How does an antibody grip a surface crowded with acids, bases and histidines? Polar groups give up water when they are covered, so a binder has to offer them new partners while fitting closely against the carbon around them. That is the problem posed by this site on a nuclear transport factor 2 family protein from Pseudomonadota.

The target: MDLVEQAKGYYRAYERHDRGFMEENLRPDFTFTSPFDDHIDRDAWWKRCWPKEPLHQKFDFVTVMQDGARVFVAYECTMHIPNATHPDAHFRNAELLTFEDGKLKSVEVFFGDPPRGLTRHEFAVQSGAA

The starting antibody Fv: VH: DVQLQESGPSLVKPSQTLSLTCSVTGDSISEYAISWIRKFPGNRLEYMGYVSISGNTDYNPSLKSRISITRDTSKNQYYLDLNSVTTEDTATYYCANLFLYYWGQGTLVTVSA VL: DIVLTQSPATLSVTPGNSVSLSCRASQSVGLFLHWYQQKSHESPRLLIKAAKELESGIPSRFSGSGSGTDFTLSINSVETEDFGMYFCQQSFEFPYTFGGGTKLEIK

The two are predicted to dock like this:
């Protein structure tokens, strides 16, 4: 299995608001970690991190590197935030994706700076990513 | 308020390069993701490509051998170059943000001998 | 490329009546289908985003519905300012594509 392409697929699912891809490709015991969340489970991730409504997002990968069952991803993202002062938001993150049995076991997010003109908290609220 | 304005020649000869500029005003410290779109006679719209905020480009495959989108962020200017034009490239050219929420006024370019 | 087919090509309507414009996609685009209005000598104007979401500043007589492959733009009680071209556009898959347009004209 090419885990680099599978990792890119995770971000394409965000771009396409493809809930079905996530349902098929996240393990039942999936966990998500960020500066705001410490190993939240799949149900909590759906509630806190998956946008409730489709968002225009475009991911531009800086690097995608596999290390065994883990994939390190650094990206820049352009995102339209409805009703925001700056509708075209830009941000950078690095993320560590861990795979088990060909499915995503965990994601850990390391935040870059929030989009211009927003605090970290404002961006989390406006993007639907707590 | 962000505003987009296209500029460049209104007439280009076949086989030459069509070169247009999109000037962005209203936010002097921001980088933008800018798309180029054209409307042919007969009202057909074609998405040509974009340059992302990080400077990456993606082009409509129908144009990929002929199109270049570049930028000068210090001037808030974004450039379209379309090589080897023919009369089939006669169209009104627009710039817009990546997701097409706000557009420039458009500029008509005629390709004629 | 995803082909968007708009029908009818031309729609004649008396002001005050309601109309529906159709856009069909050659494959599913989910909710990533958007509607634009373009009047003579103007740039396209976004009306509806993500199939159903009314853009800020657009009159509430405009509404959108559908998902996947079949989409409808509805105008309740057409006003004279509504005449012009209407385009659908998909942002599901690059290259983004537009429908061929529907001309809304006075009957």
């Amino acid at each position: 299995m090419d885990l680099v392409e599978q990792a890119k697929g995770y971000y394409r699912a965000y771009e396409r608001h493809d809930r079905g891809f996530m349902e098929e490709n996240l393990r039942p015991d999936f966990t998500f970690t960020s500066p705001f969340d410490d190993h939240i489970d799949r149900d909590a991730w759906w509630k806190r991190c998956w946008p409730k409504e489709p968002l225009h997002q475009k991911f531009d990968f800086v690097t995608v590197m596999q290390d065994g069952a883990r994939v390190f991803v650094a990206y820049e993202c352009t995102m339209h935030i409805p009703n925001a002062t700056h509708p075209d938001a830009h941000f950078r993150n690095a993320e560590l994706l861990t795979f088990e049995d060909g499915k995503l076991k965990s994601v850990e997010v390391f935040f870059g700076d929030p989009p211009r003109g927003l605090t970290r908290h404002e961006f989390a609220v406006q993007s639907g990513a707590a | 308020d962000v505003q987009l304005q296209e500029s460049g020649p209104s007439l280009v000869k076949p086989s030459q390069t069509l070169s247009l500029t999109c000037s962005v005003t209203g936010d002097s410290i921001s980088e933008y993701a800018i798309s180029w779109i054209r409307k042919f006679p007969g009202n057909r719209l074609e998405y040509m490509g974009y340059v992302s905020i990080s400077g990456n480009t993606d082009y409509n495959p129908s144009l990929k051998s002929r199109i270049s989108i570049t930028r000068d962020t210090s001037k808030n200017q974004y450039y379209l170059d379309l090589n080897s034009v023919t009369t089939e490239d006669t169209a009104t050219y627009y710039c817009a943000n990546l997701f097409l929420y706000y557009w420039g006024q458009g500029t008509l370019v005629t390709v004629s001998a | 490329d995803i082909v968007l087919t708009q029908s009818p090509a031309t729609l004649s309507v008396t002001p005050g009546n309601s109309v529906s414009l159709s856009c069909r996609a050659s494959q599913s685009v989910g909710l990533f289908l958007h509607w634009y209005q373009q009047k003579s000598h103007e740039s396209p104007r976004l009306l509806i985003k993500a199939a159903k979401e009314l853009e800020s500043g657009i009159p509430s007589r405009f509404s959108g519905s559908g998902s996947g492959t079949d989409f409808t733009l509805s105008i309740n009680s057409v006003e004279t300012e509504d005449f012009g071209m209407y385009f659908c556009q998909q942002s599901f898959e690059f290259p983004y594509t537009f429908g061929g347009g529907t001309k809304l004209e006075i009957k």

Every structure and binding verdict here comes from computation, not experiment. Binder residues carry HC or LC for heavy or light chain, numbered sequentially along each; all other residues are the target's.

## Round 1: Two chains

HC Y101 lies against H56 and H80, while LC S91 hydrogen-bonds to H56. What do the swaps HC Y101→N and LC S91→M do to binding?

Predicted binding suffers badly, and no reliable pose emerges. Both swaps alter partners of H56, so this round cannot apportion blame.

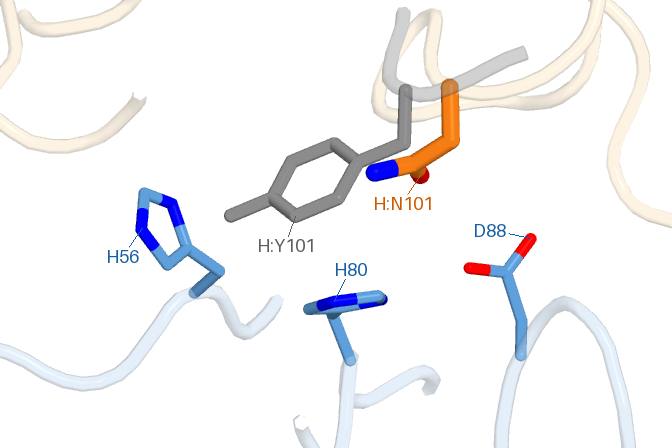
HC Y101→N near H56, H80 and D88, with the old side chain gray, the new one orange and target residues blue. These views use one predicted model apiece and draw its polar contacts as dashes; the discussion ignores those that don't recur across predictions.

## Round 2: A methyl group

HC A33 only grazes T78. Does HC A33→G bind more tightly or more loosely than the current lead, our starting design?

More loosely, by prediction, with the pose uncertain. So faint a contact explains little; glycine may make the loop too flexible.

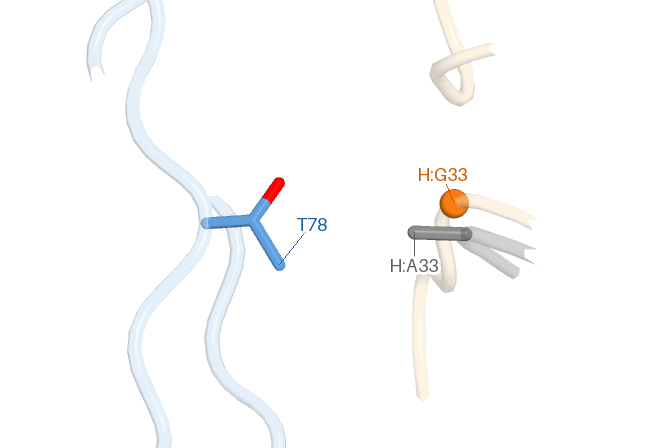
HC A33→G beside T78.

## Round 3: Two phenylalanines

LC F32 touches R16, H17, P54 and H56; LC F92 touches R16. Would LC F32→L with LC F92→Y be worth keeping?

Yes, predicted binding improves, and this becomes the current lead. Both new residues rest on R16, and LC Y92 adds a backbone hydrogen bond to it. LC A50 meets P54, though LC S91 loses its bond to H56. The pair may seat R16 better, but neither swap earns the credit alone.

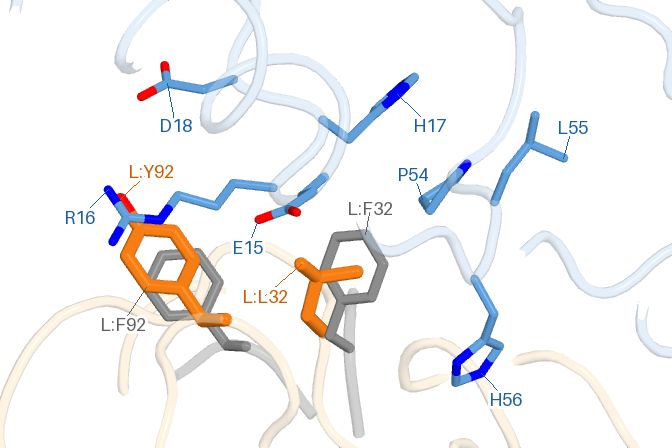
LC F32→L and LC F92→Y around R16, H17, P54 and H56.

## Round 4: Asparagine alone

HC Y101 still contacts H56 and H80. Does HC Y101→N by itself leave binding unchanged?

No, computed binding falls steeply, without a trustworthy pose. Asparagine probably cannot span the two histidines, and this swap could suffice to explain round 1.

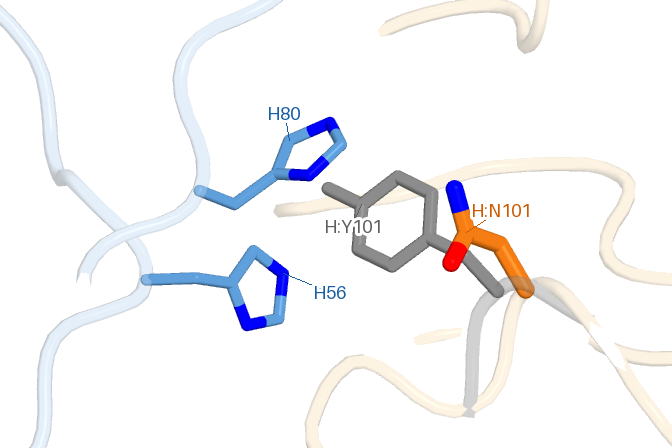
HC Y101→N, laid onto the earlier pose, with H56 and H80.

## Round 5: Rings to polar groups

HC F99 nestles among H56, Q57, K58, T78, M79 and H80; LC Y96 brushes K58. Should HC F99→E with LC Y96→Q raise affinity?

No, a large decrease is expected, and the pose is unresolved. Burying a charge in place of that ring is a plausible cost, though the LC swap may contribute.

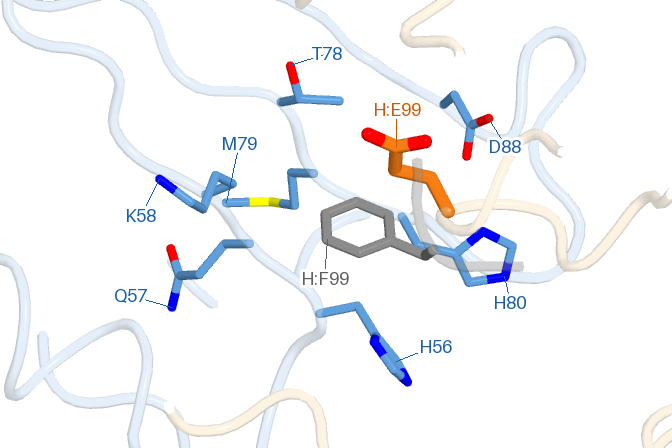
HC F99→E, laid onto the earlier pose, amid H56, K58, T78 and H80.

## Round 6: Glycine and arginine

HC S52 skims D60 and E76, and LC Y92 holds R16. Could HC S52→G with LC Y92→R cost some grip?

Yes, the modelled grip loosens. HC G52 makes no lasting contact, although HC N56 now bonds to D60. LC R92 keeps the backbone bond but brings positive charge beside R16, so repulsion may be part of the cause.

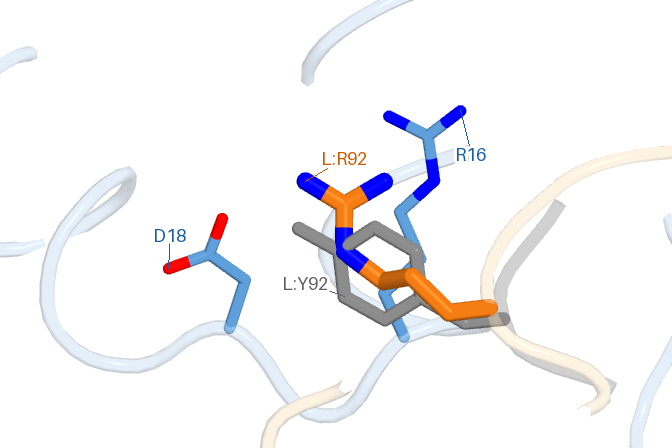
LC Y92→R near R16 and D18.

## Round 7: Proline in a loop

HC I53 leans on H90. What is the effect of HC I53→P?

Predicted binding improves, and we carry it forward. Proline keeps the H90 contact, and neighbouring HC S52 gains a hydrogen bond to E76. Its ring restricts the backbone, perhaps holding that serine in place.

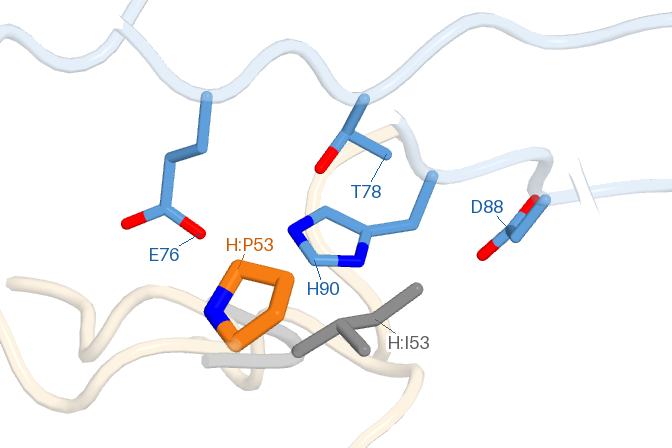
HC I53→P with E76 and H90.

## Round 8: Adding a hydroxyl

HC F99 now contacts H56, Q57, T78, M79 and H80. Is HC F99→Y tighter or looser than the current lead?

Looser, the prediction says. Tyrosine bonds to the backbone of Q57 and K58, and HC D27 to H86, but packing on T78, M79 and H80 disappears. Satisfying the hydroxyl seems to pull the ring from its seat.

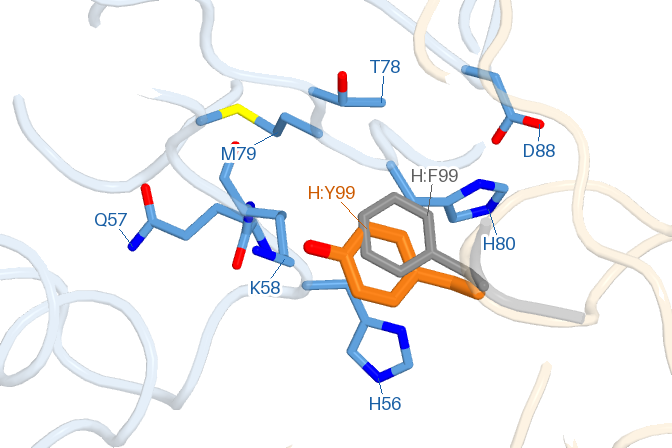
HC F99→Y among Q57, K58, T78, M79 and H80.

## Round 9: Two neighbouring aromatics

HC F99 and HC Y101 both touch H80. Would HC F99→L with HC Y101→Q be worth adopting?

No, predicted binding declines sharply, leaving no dependable pose. Removing both rings probably strips too much surface from the histidine patch.

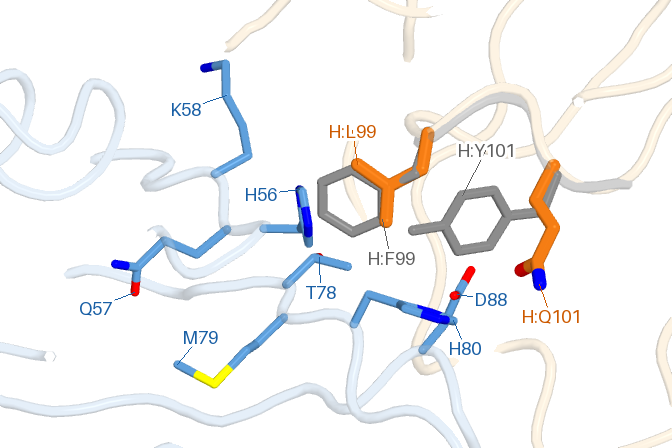
HC F99→L and HC Y101→Q, laid onto the earlier pose, near H56 and H80.

## Round 10: Leucine in, leucine out

HC F99 occupies its usual niche, and LC L32 rests on R16. Do HC F99→L and LC L32→Q leave binding unchanged?

No, computed binding drops. HC L99 retains H56, M79 and H80 but misses Q57 and T78. LC Q32 keeps R16 and bonds to the E15 backbone, while HC I29 reaches R116. Leucine may underfill the niche, though its effect is not isolated.

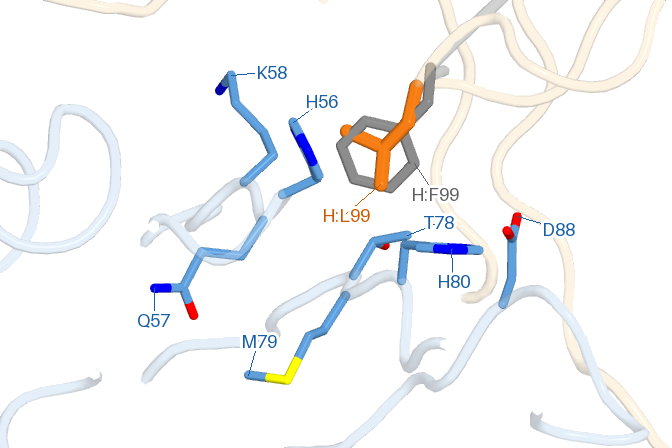
HC F99→L among H56, Q57, T78, M79 and H80.

## Round 11: The margins

HC N56 scarcely reaches E76, and LC A50 now lacks a steady partner. Should HC N56→I with LC A50→S increase affinity?

Yes, an increase is expected, and both join the current lead. HC I56 settles against D60, and LC S50 grazes H56. Elsewhere, HC D27 bonds to H86 and HC I29 meets R116. Closer packing may help, but the credit cannot be divided.

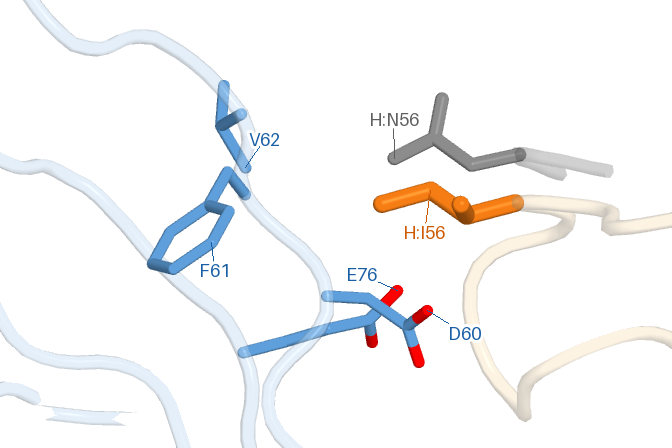
HC N56→I near D60, V62 and E76.

## Round 12: Removing a hydroxyl

In the current lead, HC Y101 hydrogen-bonds to H56 and lies against both H56 and H80. Could HC Y101→F cost some grip?

Yes, the predicted grip loosens greatly. The pose shifts and phenylalanine finds no stable contact, even as LC E53 moves clear of the target's like-charged E53. Taken with the asparagine and glutamine variants, this suggests the position needs ring and hydroxyl together.

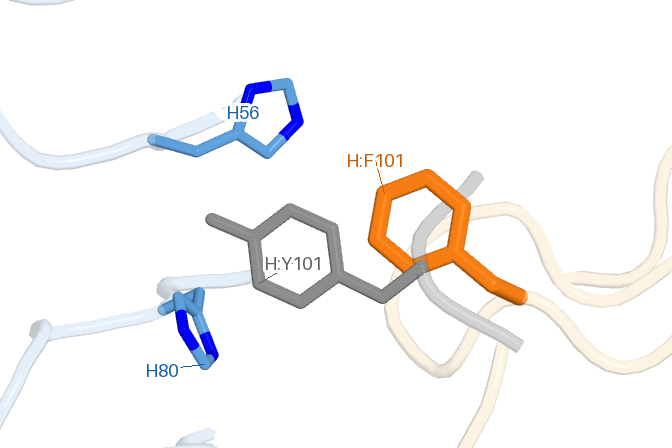
HC Y101→F with H56 and H80.

## Round 13: Loop and framework

HC I56 sits on D60, and framework residue LC K49 just reaches H56. How do HC I56→H and LC K49→L affect binding?

Modelled binding suffers. The new histidine bonds to D60 and the leucine packs on the target's H56. However, HC Y101 loses its packing there, HC D27 loses its H86 bond, and HC D58 nears the like-charged D60. These indirect costs may outweigh the gains.

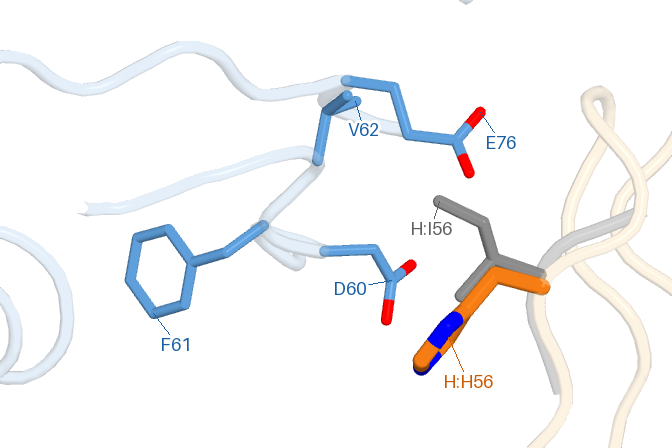
HC I56→H near D60 and E76.

## Round 14: Changing charges

HC D27 hydrogen-bonds to H86, and HC S54 to E76. Is HC D27→G with HC S54→K tighter or looser than the current lead?

Looser, as modelled. HC K54 touches E76 and H90 and makes a backbone bond to E76, but no salt bridge. LC S50 gains P54, while HC G27 holds nothing and HC I29 leaves R116. Losing that edge of the interface may be the reason.

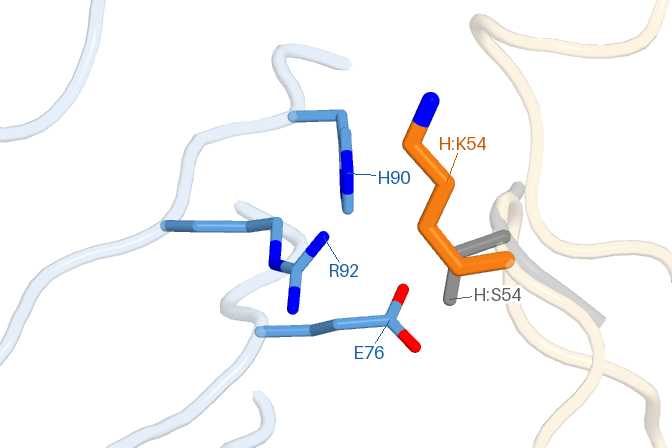
HC S54→K near E76, H90 and R92.

## Round 15: Two hydrogen bonders

HC Y50 packs on and bonds to K58 and D60, while HC D27 holds H86. Would HC D27→S with HC Y50→F be worth keeping?

No, predicted binding declines. HC F50 preserves the packing without the bonds, HC S27 has no steady partner, and HC F99 loses K58. Either set of missing hydrogen bonds could matter.

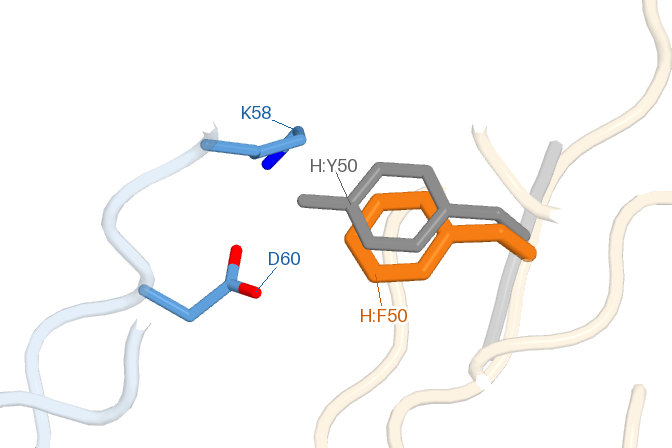
HC Y50→F beside K58 and D60.

## Round 16: Trading polarity

HC S30 lightly touches H86 and D88; HC L98 presses on K58 and T78. Do HC S30→L and HC L98→Q leave binding unchanged?

No, computed binding plunges, with no credible pose. Glutamine may spoil a nonpolar contact, or leucine may crowd a polar edge.

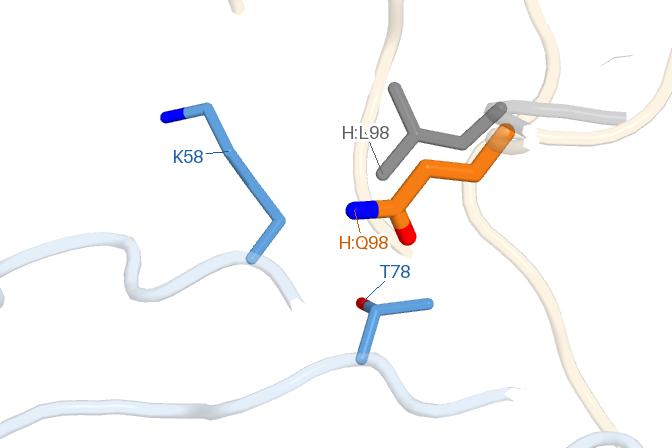
HC L98→Q, laid onto the earlier pose, with K58 and T78.

## Round 17: Serine to histidine

HC S52 hydrogen-bonds to E76. Should HC S52→H increase affinity?

No, a decrease is expected. Histidine packs on E76 and bonds to T78 instead. HC S54 keeps touching E76 but loses its bond, and HC D27 loses its bond to H86. The larger ring probably disrupts a network that suits serine.

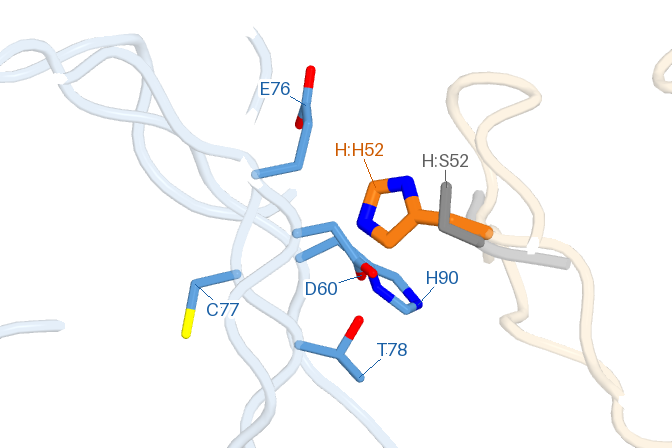
HC S52→H near D60, E76 and T78.

## What does this target want?

The best design is the lead from round 11, carrying HC I53→P, HC N56→I, LC F32→L, LC A50→S and LC F92→Y. It is predicted to bind far better than the start, with moderate confidence in its interface.

Its sequence: VH: DVQLQESGPSLVKPSQTLSLTCSVTGDSISEYAISWIRKFPGNRLEYMGYVSPSGITDYNPSLKSRISITRDTSKNQYYLDLNSVTTEDTATYYCANLFLYYWGQGTLVTVSA VL: DIVLTQSPATLSVTPGNSVSLSCRASQSVGLLLHWYQQKSHESPRLLIKSAKELESGIPSRFSGSGSGTDFTLSINSVETEDFGMYFCQQSYEFPYTFGGGTKLEIK

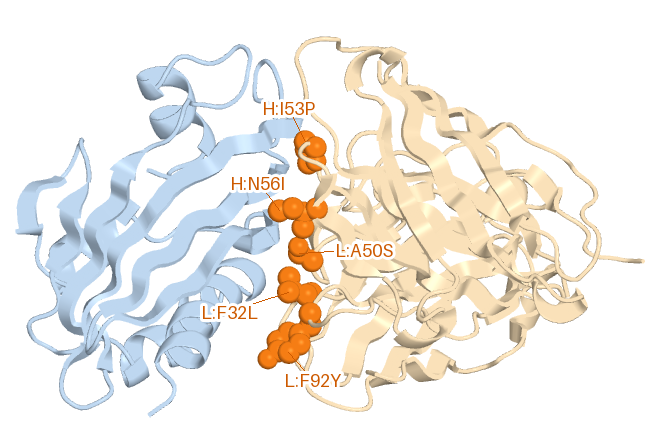
The final complex, with the target pale blue, the binder pale orange and side chains changed from the start as orange spheres.

The predictions favor an aromatic centre: phenylalanine at HC 99 between H56 and H80, and tyrosine at HC 101 bonding to H56. They favor proline at HC 53 on H90, flanked by serines that bond to E76, and alanine over glycine at HC 33.

On evidence from paired swaps, they also favor HC L98 on K58 and T78, HC Y50 bonding to K58 and D60, HC I56 on D60, HC D27 at H86, and LC L32 and LC Y92 around R16. Untested but present are salt bridges from LC E93 to R16 and HC E31 to R116.

They disfavor shrinking the central rings, adding or removing a hydroxyl on them, enlarging HC S52 and, more tentatively, placing positive charge beside R16. A new hydrogen bond seems to be a poor bargain here when it displaces contacts already in place.